The target is a DUF4224 domain-containing protein from Pseudomonadaceae.

Target sequence: MMLLTPEEVADLTGYRKHSAQIRWLDAQQIPYLVGGDGRAKVLRAPLIERLGGSYAQLSTEQEPQLRLDRVQPSKR

Starting nanobody, numbered sequentially along the chain: EVQLVESGGGVVQPGGSLRLSCVASRIPVSRLIVAWYRQTPGNQRDWLATIAGSGFKLYADSVKGRFTVSRDNAKNTVYLQMNSLRPEDTALYYCRDVLRDYWGQGTLVTVSS

The two are predicted to dock like this:
Amino acid sequence: MMLLTPEEVADLTGYRKHSAQIRWLDAQQIPYLVGGDGRAKVLRAPLIERLGGSYAQLSTEQEPQLRLDRVQPSKR
Amino acid sequence: EVQLVESGGGVVQPGGSLRLSCVASRIPVSRLIVAWYRQTPGNQRDWLATIAGSGFKLYADSVKGRFTVSRDNAKNTVYLQMNSLRPEDTALYYCRDVLRDYWGQGTLVTVSS
């Protein structure tokens, strides 16, 4: 899944209020977009890079070299 | 200035478990983004797991389900619990303060029969 779920954003930031989530993301310099509903939309790949990870390692596992059978996160 | 010290490395048999510690000084771990990496000879460091100050956790797919990162704020320590260890997990393990780009000196894990 390309975007974090609302639950993941709340878990990431530690806040339930959208404005507080946005302030936290700004302070950590994590890229996000604000949707028309006022909610932060956080892309998984830039988040992984900002958190010290490597999206290329996950992209390699999601891309053609390995298994491409990734299921979507949680609730189908 | 933050200081990070890893410990808990050692020799373990395949299938075994080991718990690494990363003790932080001068800054509460609740304010850090701490990531674990490992490095094998001749290779670049591989990212394994991250725990953010909020408690949010993220794992590389290669270790998801076997490794767990956690934090004890009272001891100012981040842990990496490693289960079902394999010889390919043999490496020098580092913790890193991601925002400040500070690294510990590393702790060696050897998985061997």

All structures and binding outcomes here are computed predictions, not laboratory measurements.

## Variant 1: Ile33Trp

How does Ile33Trp look for binding? Poor: predicted binding deteriorates. In CDR1, the binder's Ile33 rests against the target's Leu51. Tryptophan is also hydrophobic, though much larger. The variant cannot be placed reliably on the target, so the cause is unclear, and the starting design remains the incumbent, the best so far.

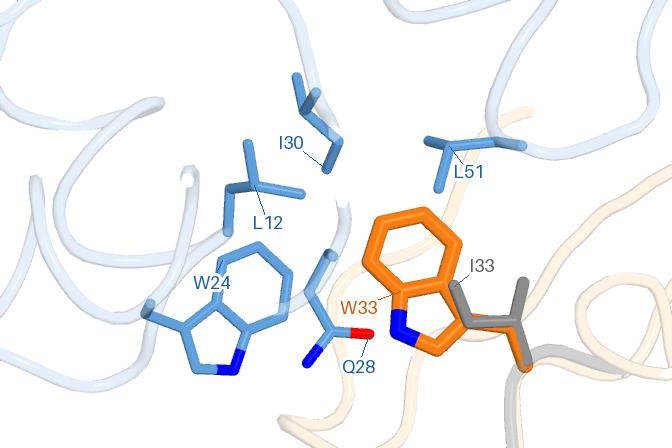
Ile33Trp near target Gln28, Ile30 and Leu51, with the old side chain gray, the new one orange and the target blue. These views use one predicted model apiece and draw its polar contacts as dashes; the discussion ignores those that don't recur across predictions.

## Variant 2: Phe56Lys/Val98Phe

Does Phe56Lys/Val98Phe make the binder stick better? No, predicted binding is worse. Phe56 in CDR2 lies against target Asp11, Leu12, Leu47 and Leu51, while Val98 in CDR3 meets target Leu51 and Gly52. No dependable complex emerges. Either a charge among leucines or extra bulk at binder position 98 could be responsible.

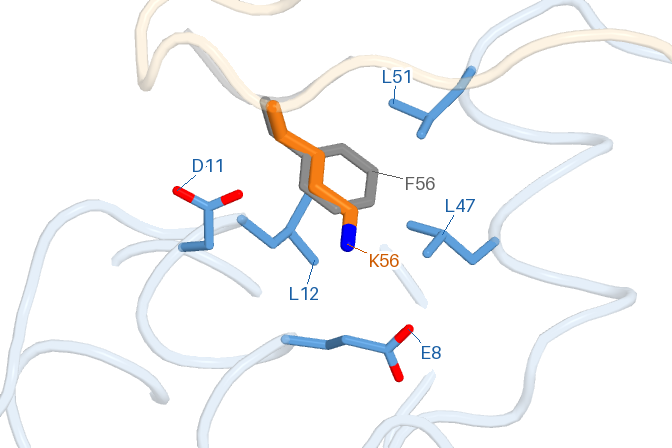
Phe56Lys with target Asp11, Leu12, Leu47 and Leu51.

## Variant 3: Thr50Ile/Arg96Glu

Does Thr50Ile/Arg96Glu sacrifice binding strength? Yes, it is predicted to. Thr50 in CDR2 packs against target Leu51 and hydrogen-bonds to its backbone, and isoleucine has no hydroxyl for such a bond. Arg96 in CDR3, whose charge is reversed, only grazes target Gly52. The variant's placement is uncertain, and the two effects cannot be separated.

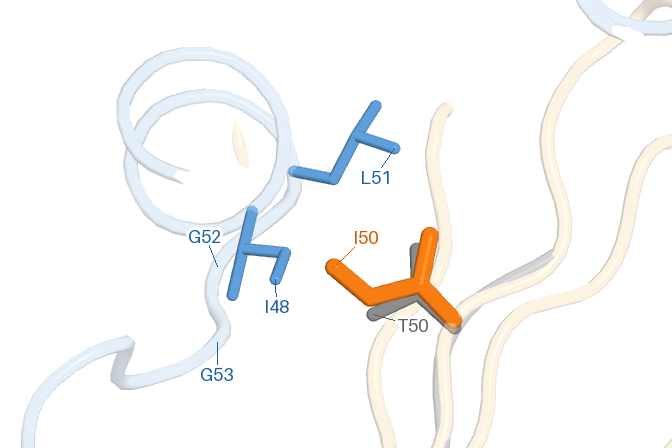
Thr50Ile with target Ile48, Leu51 and Gly52.

## Variant 4: Ser54Pro/Leu58Gly

Does Ser54Pro/Leu58Gly send binding up, down or nowhere? Down, in the prediction. In CDR2, Ser54 hydrogen-bonds to the backbone of target Asp11, and Leu58 leans on target Ile48. Proline cannot donate a hydrogen bond and glycine has no side chain to pack, so either might explain why no clear binding mode appears.

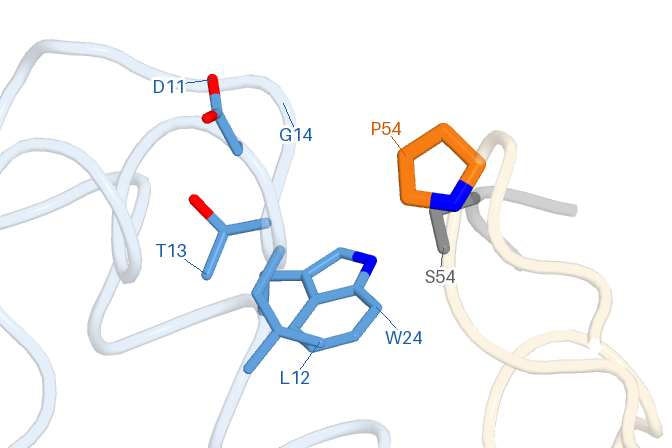
Ser54Pro with target Asp11, Leu12 and Gly14.

## Variant 5: Gly55Asn/Leu99Lys

Would you expect Gly55Asn/Leu99Lys to help the binder engage? Yes, it should help, and this variant becomes the incumbent. In CDR2, Gly55 has no lasting contact, whereas Asn55 forms a backbone-to-backbone hydrogen bond with target Asp11. In CDR3, Leu99 only brushes target Gln28 and Arg50, whereas the polar Lys99 hydrogen-bonds to Gln28.

The binder's Ala52 also settles against target Leu51, and its Ser54 exchanges the original bond to target Asp11 for backbone pairing with Asp11 and Leu12. CDR2 may be better seated, but neither mutation can take the credit alone.

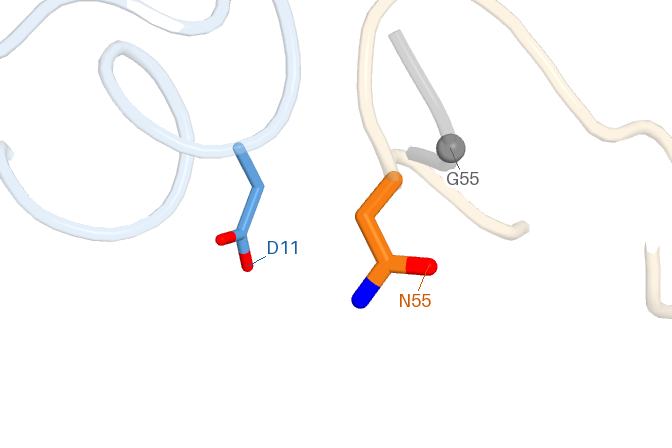
Gly55Asn beside target Asp11.

## Variant 6: Ala52Asn/Val98Ala

Would Ala52Asn/Val98Ala make the binder better? Probably not; predicted binding is far worse. The binder's Ala52 and Val98 both touch target Leu51, and Val98 also reaches target Gly52. One mutation brings a polar amide to this leucine and the other trims its hydrophobic cover. Either could explain the lack of a convincing complex.

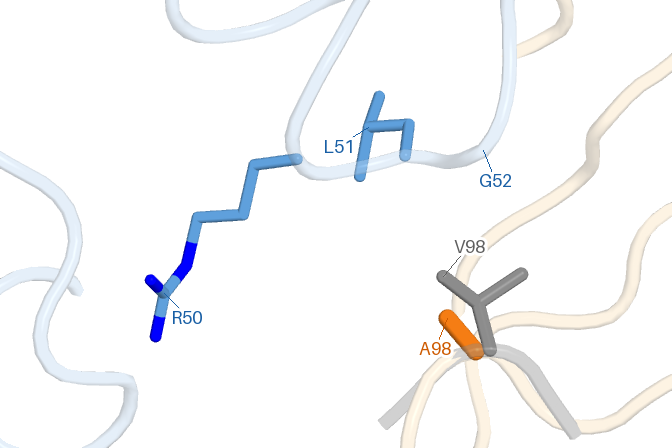
Val98Ala with target Arg50, Leu51 and Gly52.

## Variant 7: Arg96Glu

How does Arg96Glu alone look for binding? Poor: the prediction worsens. The binder's Arg96 skims target Gly52, and Glu96 keeps no consistent contact. So small a loss hardly explains the result, though reversing the charge may disturb CDR3.

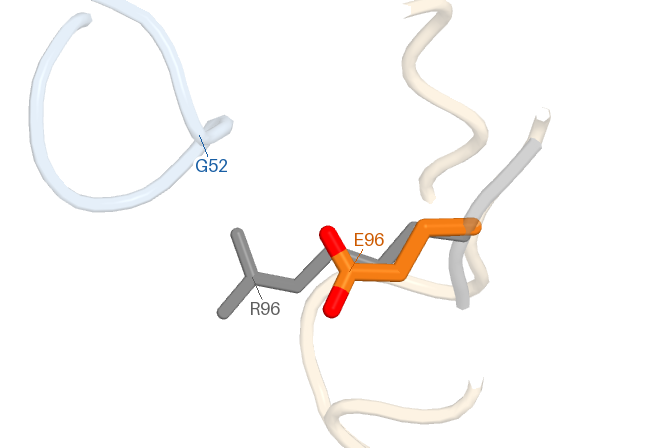
Arg96Glu near target Gly52.

## Variant 8: Gly53Thr

Does Gly53Thr make the binder stick better? No, modelled binding is worse. Gly53 in CDR2 lightly touches target Asp11, Leu12 and Trp24, while Thr53 grazes only Trp24. The binder's Ser54 still bonds to the backbone of target Asp11 and Leu12, but no longer through its own backbone. Binder Ala52 leaves target Leu51, although Phe56 gains contact with target Asp11. Glycine may permit a loop shape that branched threonine resists.

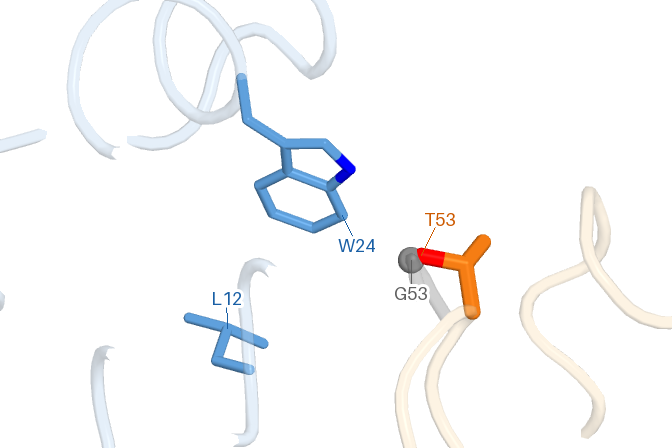
Gly53Thr with target Leu12 and Trp24.

## Variant 9: Ile33Trp

Does Ile33Trp sacrifice binding strength in the present incumbent? No, predicted strength improves, and the mutation is carried forward. Where the binder's Ile33 touches only target Leu51, the broad tryptophan ring also reaches Gln28 and Ile30. The same mutation fares worse in the starting design, so its benefit appears to depend on Gly55Asn/Leu99Lys.

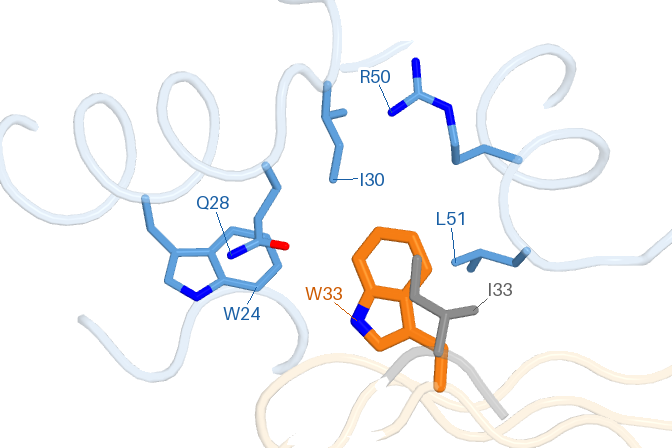
Ile33Trp with target Gln28, Ile30 and Leu51.

## Variant 10: Ser54Glu

Up, down or flat: what does Ser54Glu do to binding? The prediction is about flat, so the incumbent stays. The binder's Ser54 pairs its backbone with target Asp11 and Leu12. Glu54 keeps the Leu12 bond, loses the other and packs against target Gly14, perhaps an even trade.

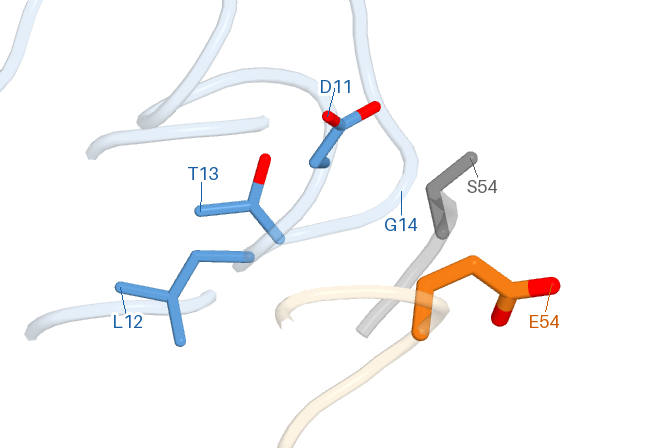
Ser54Glu with target Asp11, Leu12 and Gly14.

## Variant 11: Phe56His

Would you expect Phe56His to help the binder engage? No, it should hinder engagement greatly. In the incumbent, Phe56 nestles among target Leu4, Glu8, Leu12, Leu47 and Leu51. With histidine, no trustworthy arrangement is found. Its smaller, more polar ring probably suits this leucine-rich surface poorly.

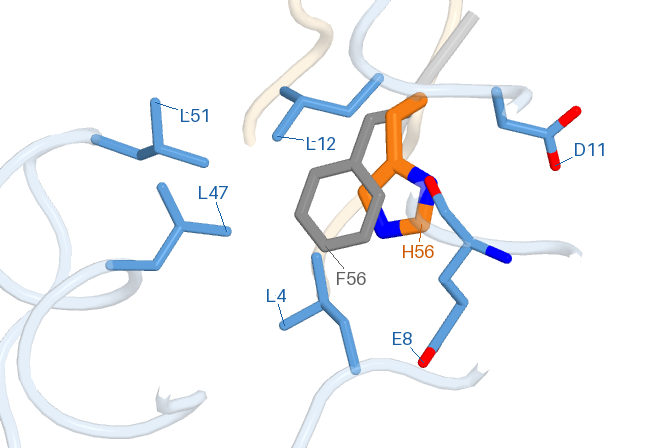
Phe56His with target Leu4, Glu8, Leu12, Leu47 and Leu51.

## Variant 12: Val98Tyr

Would Val98Tyr make the binder better? Probably not; computed binding is far worse. The binder's Val98 fits against target Leu51 and Gly52, while the tyrosine variant has no reliable placement. The site may lack room for a ring, which would also fit the earlier variant containing Val98Phe.

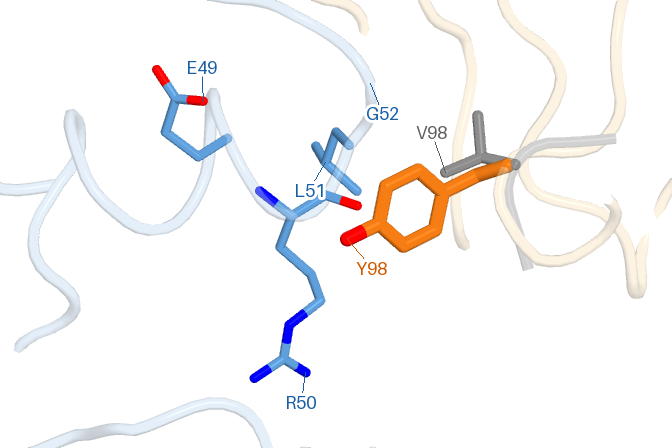
Val98Tyr with target Arg50, Leu51 and Gly52.

## Variant 13: Ser54Tyr

How does Ser54Tyr look for binding? Promising: predicted binding improves, making this the incumbent. The binder's Tyr54 keeps serine's backbone bond to target Leu12, gives up the one to Asp11 and lies against Gly14. Binder Phe56 gains a backbone bond with target Asp11, while framework Asp61 loses touch with target Ser59.

Glutamate at binder position 54 makes the same direct contacts without a gain. The difference may lie in a flat ring covering the glycine better, or in the added bond from Phe56.

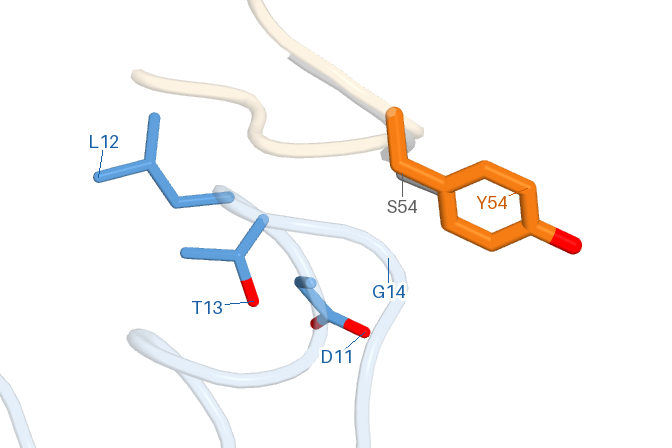
Ser54Tyr with target Asp11, Leu12 and Gly14.

## Variant 14: Tyr54Arg/Lys99Glu

Does Tyr54Arg/Lys99Glu make the binder stick better? No, predicted binding is much worse. The binder's Arg54 still covers target Gly14, but its backbone bond moves from target Leu12 to Asp11. Glu99 loses lysine's bond to target Gln28 and merely brushes Arg50, and binder Ala52 slips off target Leu51. Either mutation may be unsettling the fit.

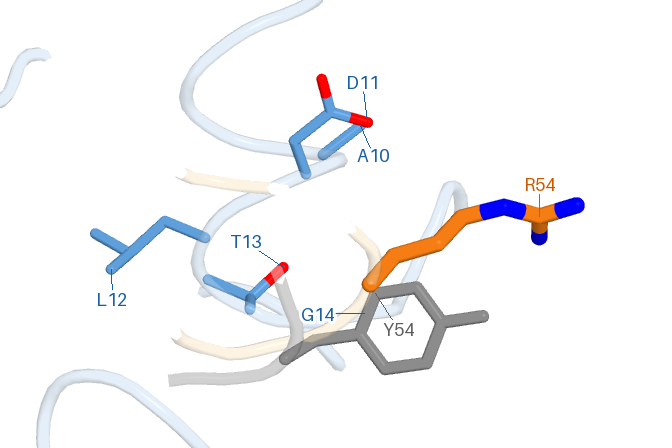
Tyr54Arg with target Asp11, Leu12 and Gly14.

## Variant 15: Asp101Asn

Does Asp101Asn sacrifice binding strength? No, modelled strength is roughly preserved, and the incumbent stays. Neither side chain at this CDR3 position holds a contact with the target, so the charge probably matters little. Elsewhere, binder Asp61 gains packing and a hydrogen bond with target Ser59, while Trp33 loses target Ile30.

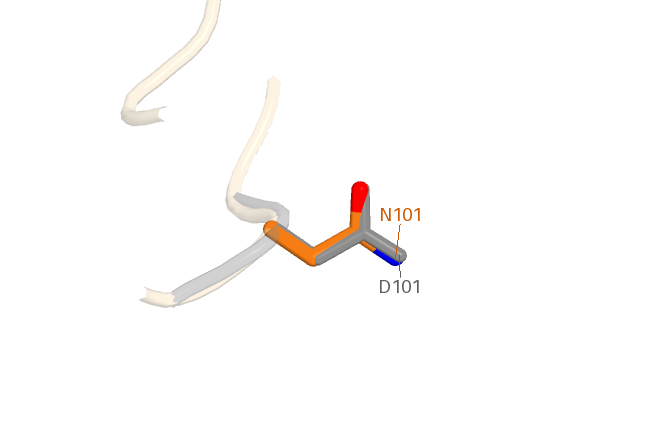
Asp101Asn, with no target residue close enough to draw.

## Variant 16: Ala52Asp/Leu58Glu

Does Ala52Asp/Leu58Glu move binding up or down, or leave it flat? Sharply down, by prediction. In the incumbent, Ala52 touches target Leu51, and Leu58 covers target Ile48 and Leu51. No credible complex forms, plausibly because carboxylates are costly to bury against hydrophobic side chains. Each mutation's share is unknown.

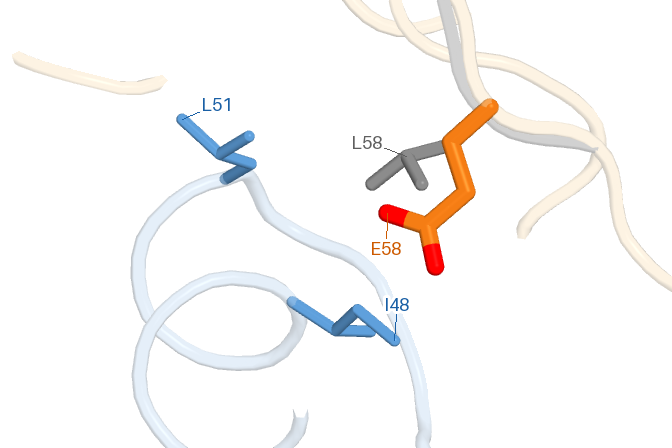
Leu58Glu with target Ile48 and Leu51.

## Variant 17: Thr50Gln/Leu58Glu

Would you expect Thr50Gln/Leu58Glu to help the binder engage? No, it should hinder engagement severely, and the binding mode is again unresolved. Glutamine may be too long to reproduce Thr50's packing and hydrogen bond at target Leu51. Glu58 again replaces the binder's hydrophobic cover for target Ile48 and Leu51, making it a recurring suspect, though it is never tested alone.

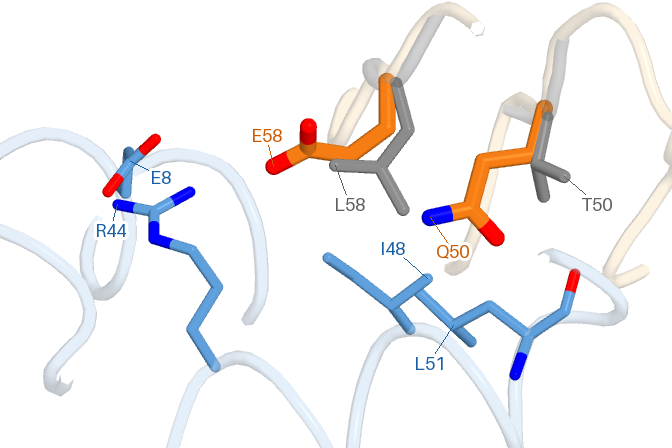
Thr50Gln/Leu58Glu with target Glu8, Arg44, Ile48 and Leu51.

## Variant 18: Trp33Gln

Would Trp33Gln make the binder better? Probably not; predicted binding looks about the same, so Trp33 stays. The binder's Gln33 keeps contact with target Leu51 but gives up Gln28 and Ile30, and Lys99 loses its bond to target Gln28. Those contacts therefore seem dispensable here, and they may not fully explain tryptophan's earlier gain.

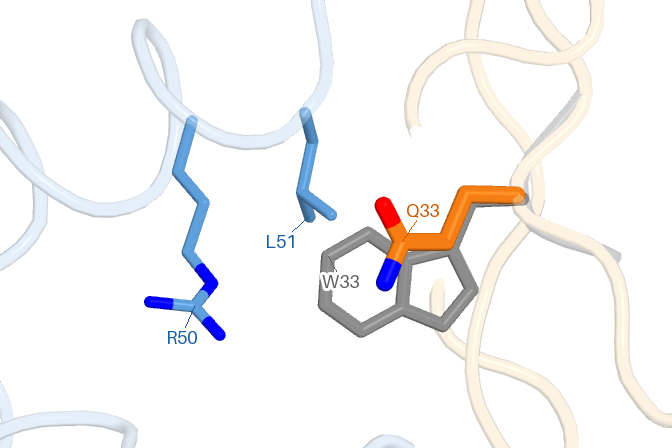
Trp33Gln with target Arg50 and Leu51.

## What the target wants

The best design is variant 13, carrying Ile33Trp/Ser54Tyr/Gly55Asn/Leu99Lys. It has a confidently modelled interface and is predicted to bind far better than the start.

Final sequence: EVQLVESGGGVVQPGGSLRLSCVASRIPVSRLWVAWYRQTPGNQRDWLATIAGYNFKLYADSVKGRFTVSRDNAKNTVYLQMNSLRPEDTALYYCRDVKRDYWGQGTLVTVSS

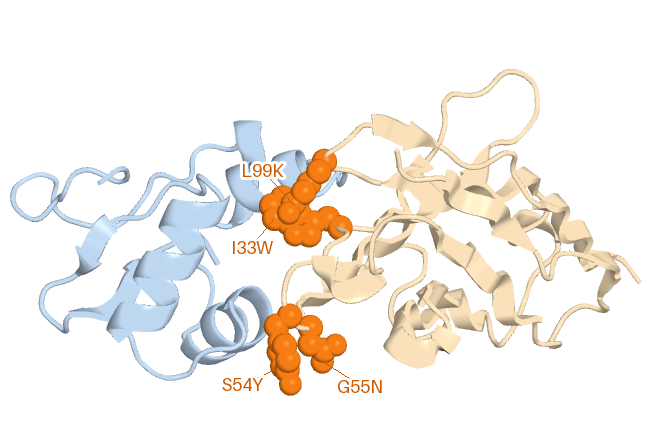
The final complex, with the target pale blue, the binder pale orange and the changed side chains as orange spheres.

The predictions favor close hydrophobic packing around target Leu51 and the nearby Leu12, Leu47 and Ile48. On the binder, this means phenylalanine at 56, compact valine at 98 and, judging from paired mutations, alanine at 52 and leucine at 58. Binder Thr50 and framework Tyr37 hydrogen-bond to the backbone of target Leu51 and Gly52 respectively, while framework Trp47 covers target Gly52 and Gly53.

They also favor CDR2 pairing its backbone with target Asp11 and Leu12, with glycine at binder position 53 and tyrosine at 54. Asn55 and Lys99 help as a pair, and in their presence tryptophan improves on isoleucine at 33, where glutamine later does about as well.

The changes to avoid in the binder are histidine at 56, tyrosine at 98, threonine at 53 and glutamate at 96. Less certainly, the predictions also argue against replacing Thr50 or putting charges at 52, 56 or 58, where the binder meets the target's hydrophobic patch.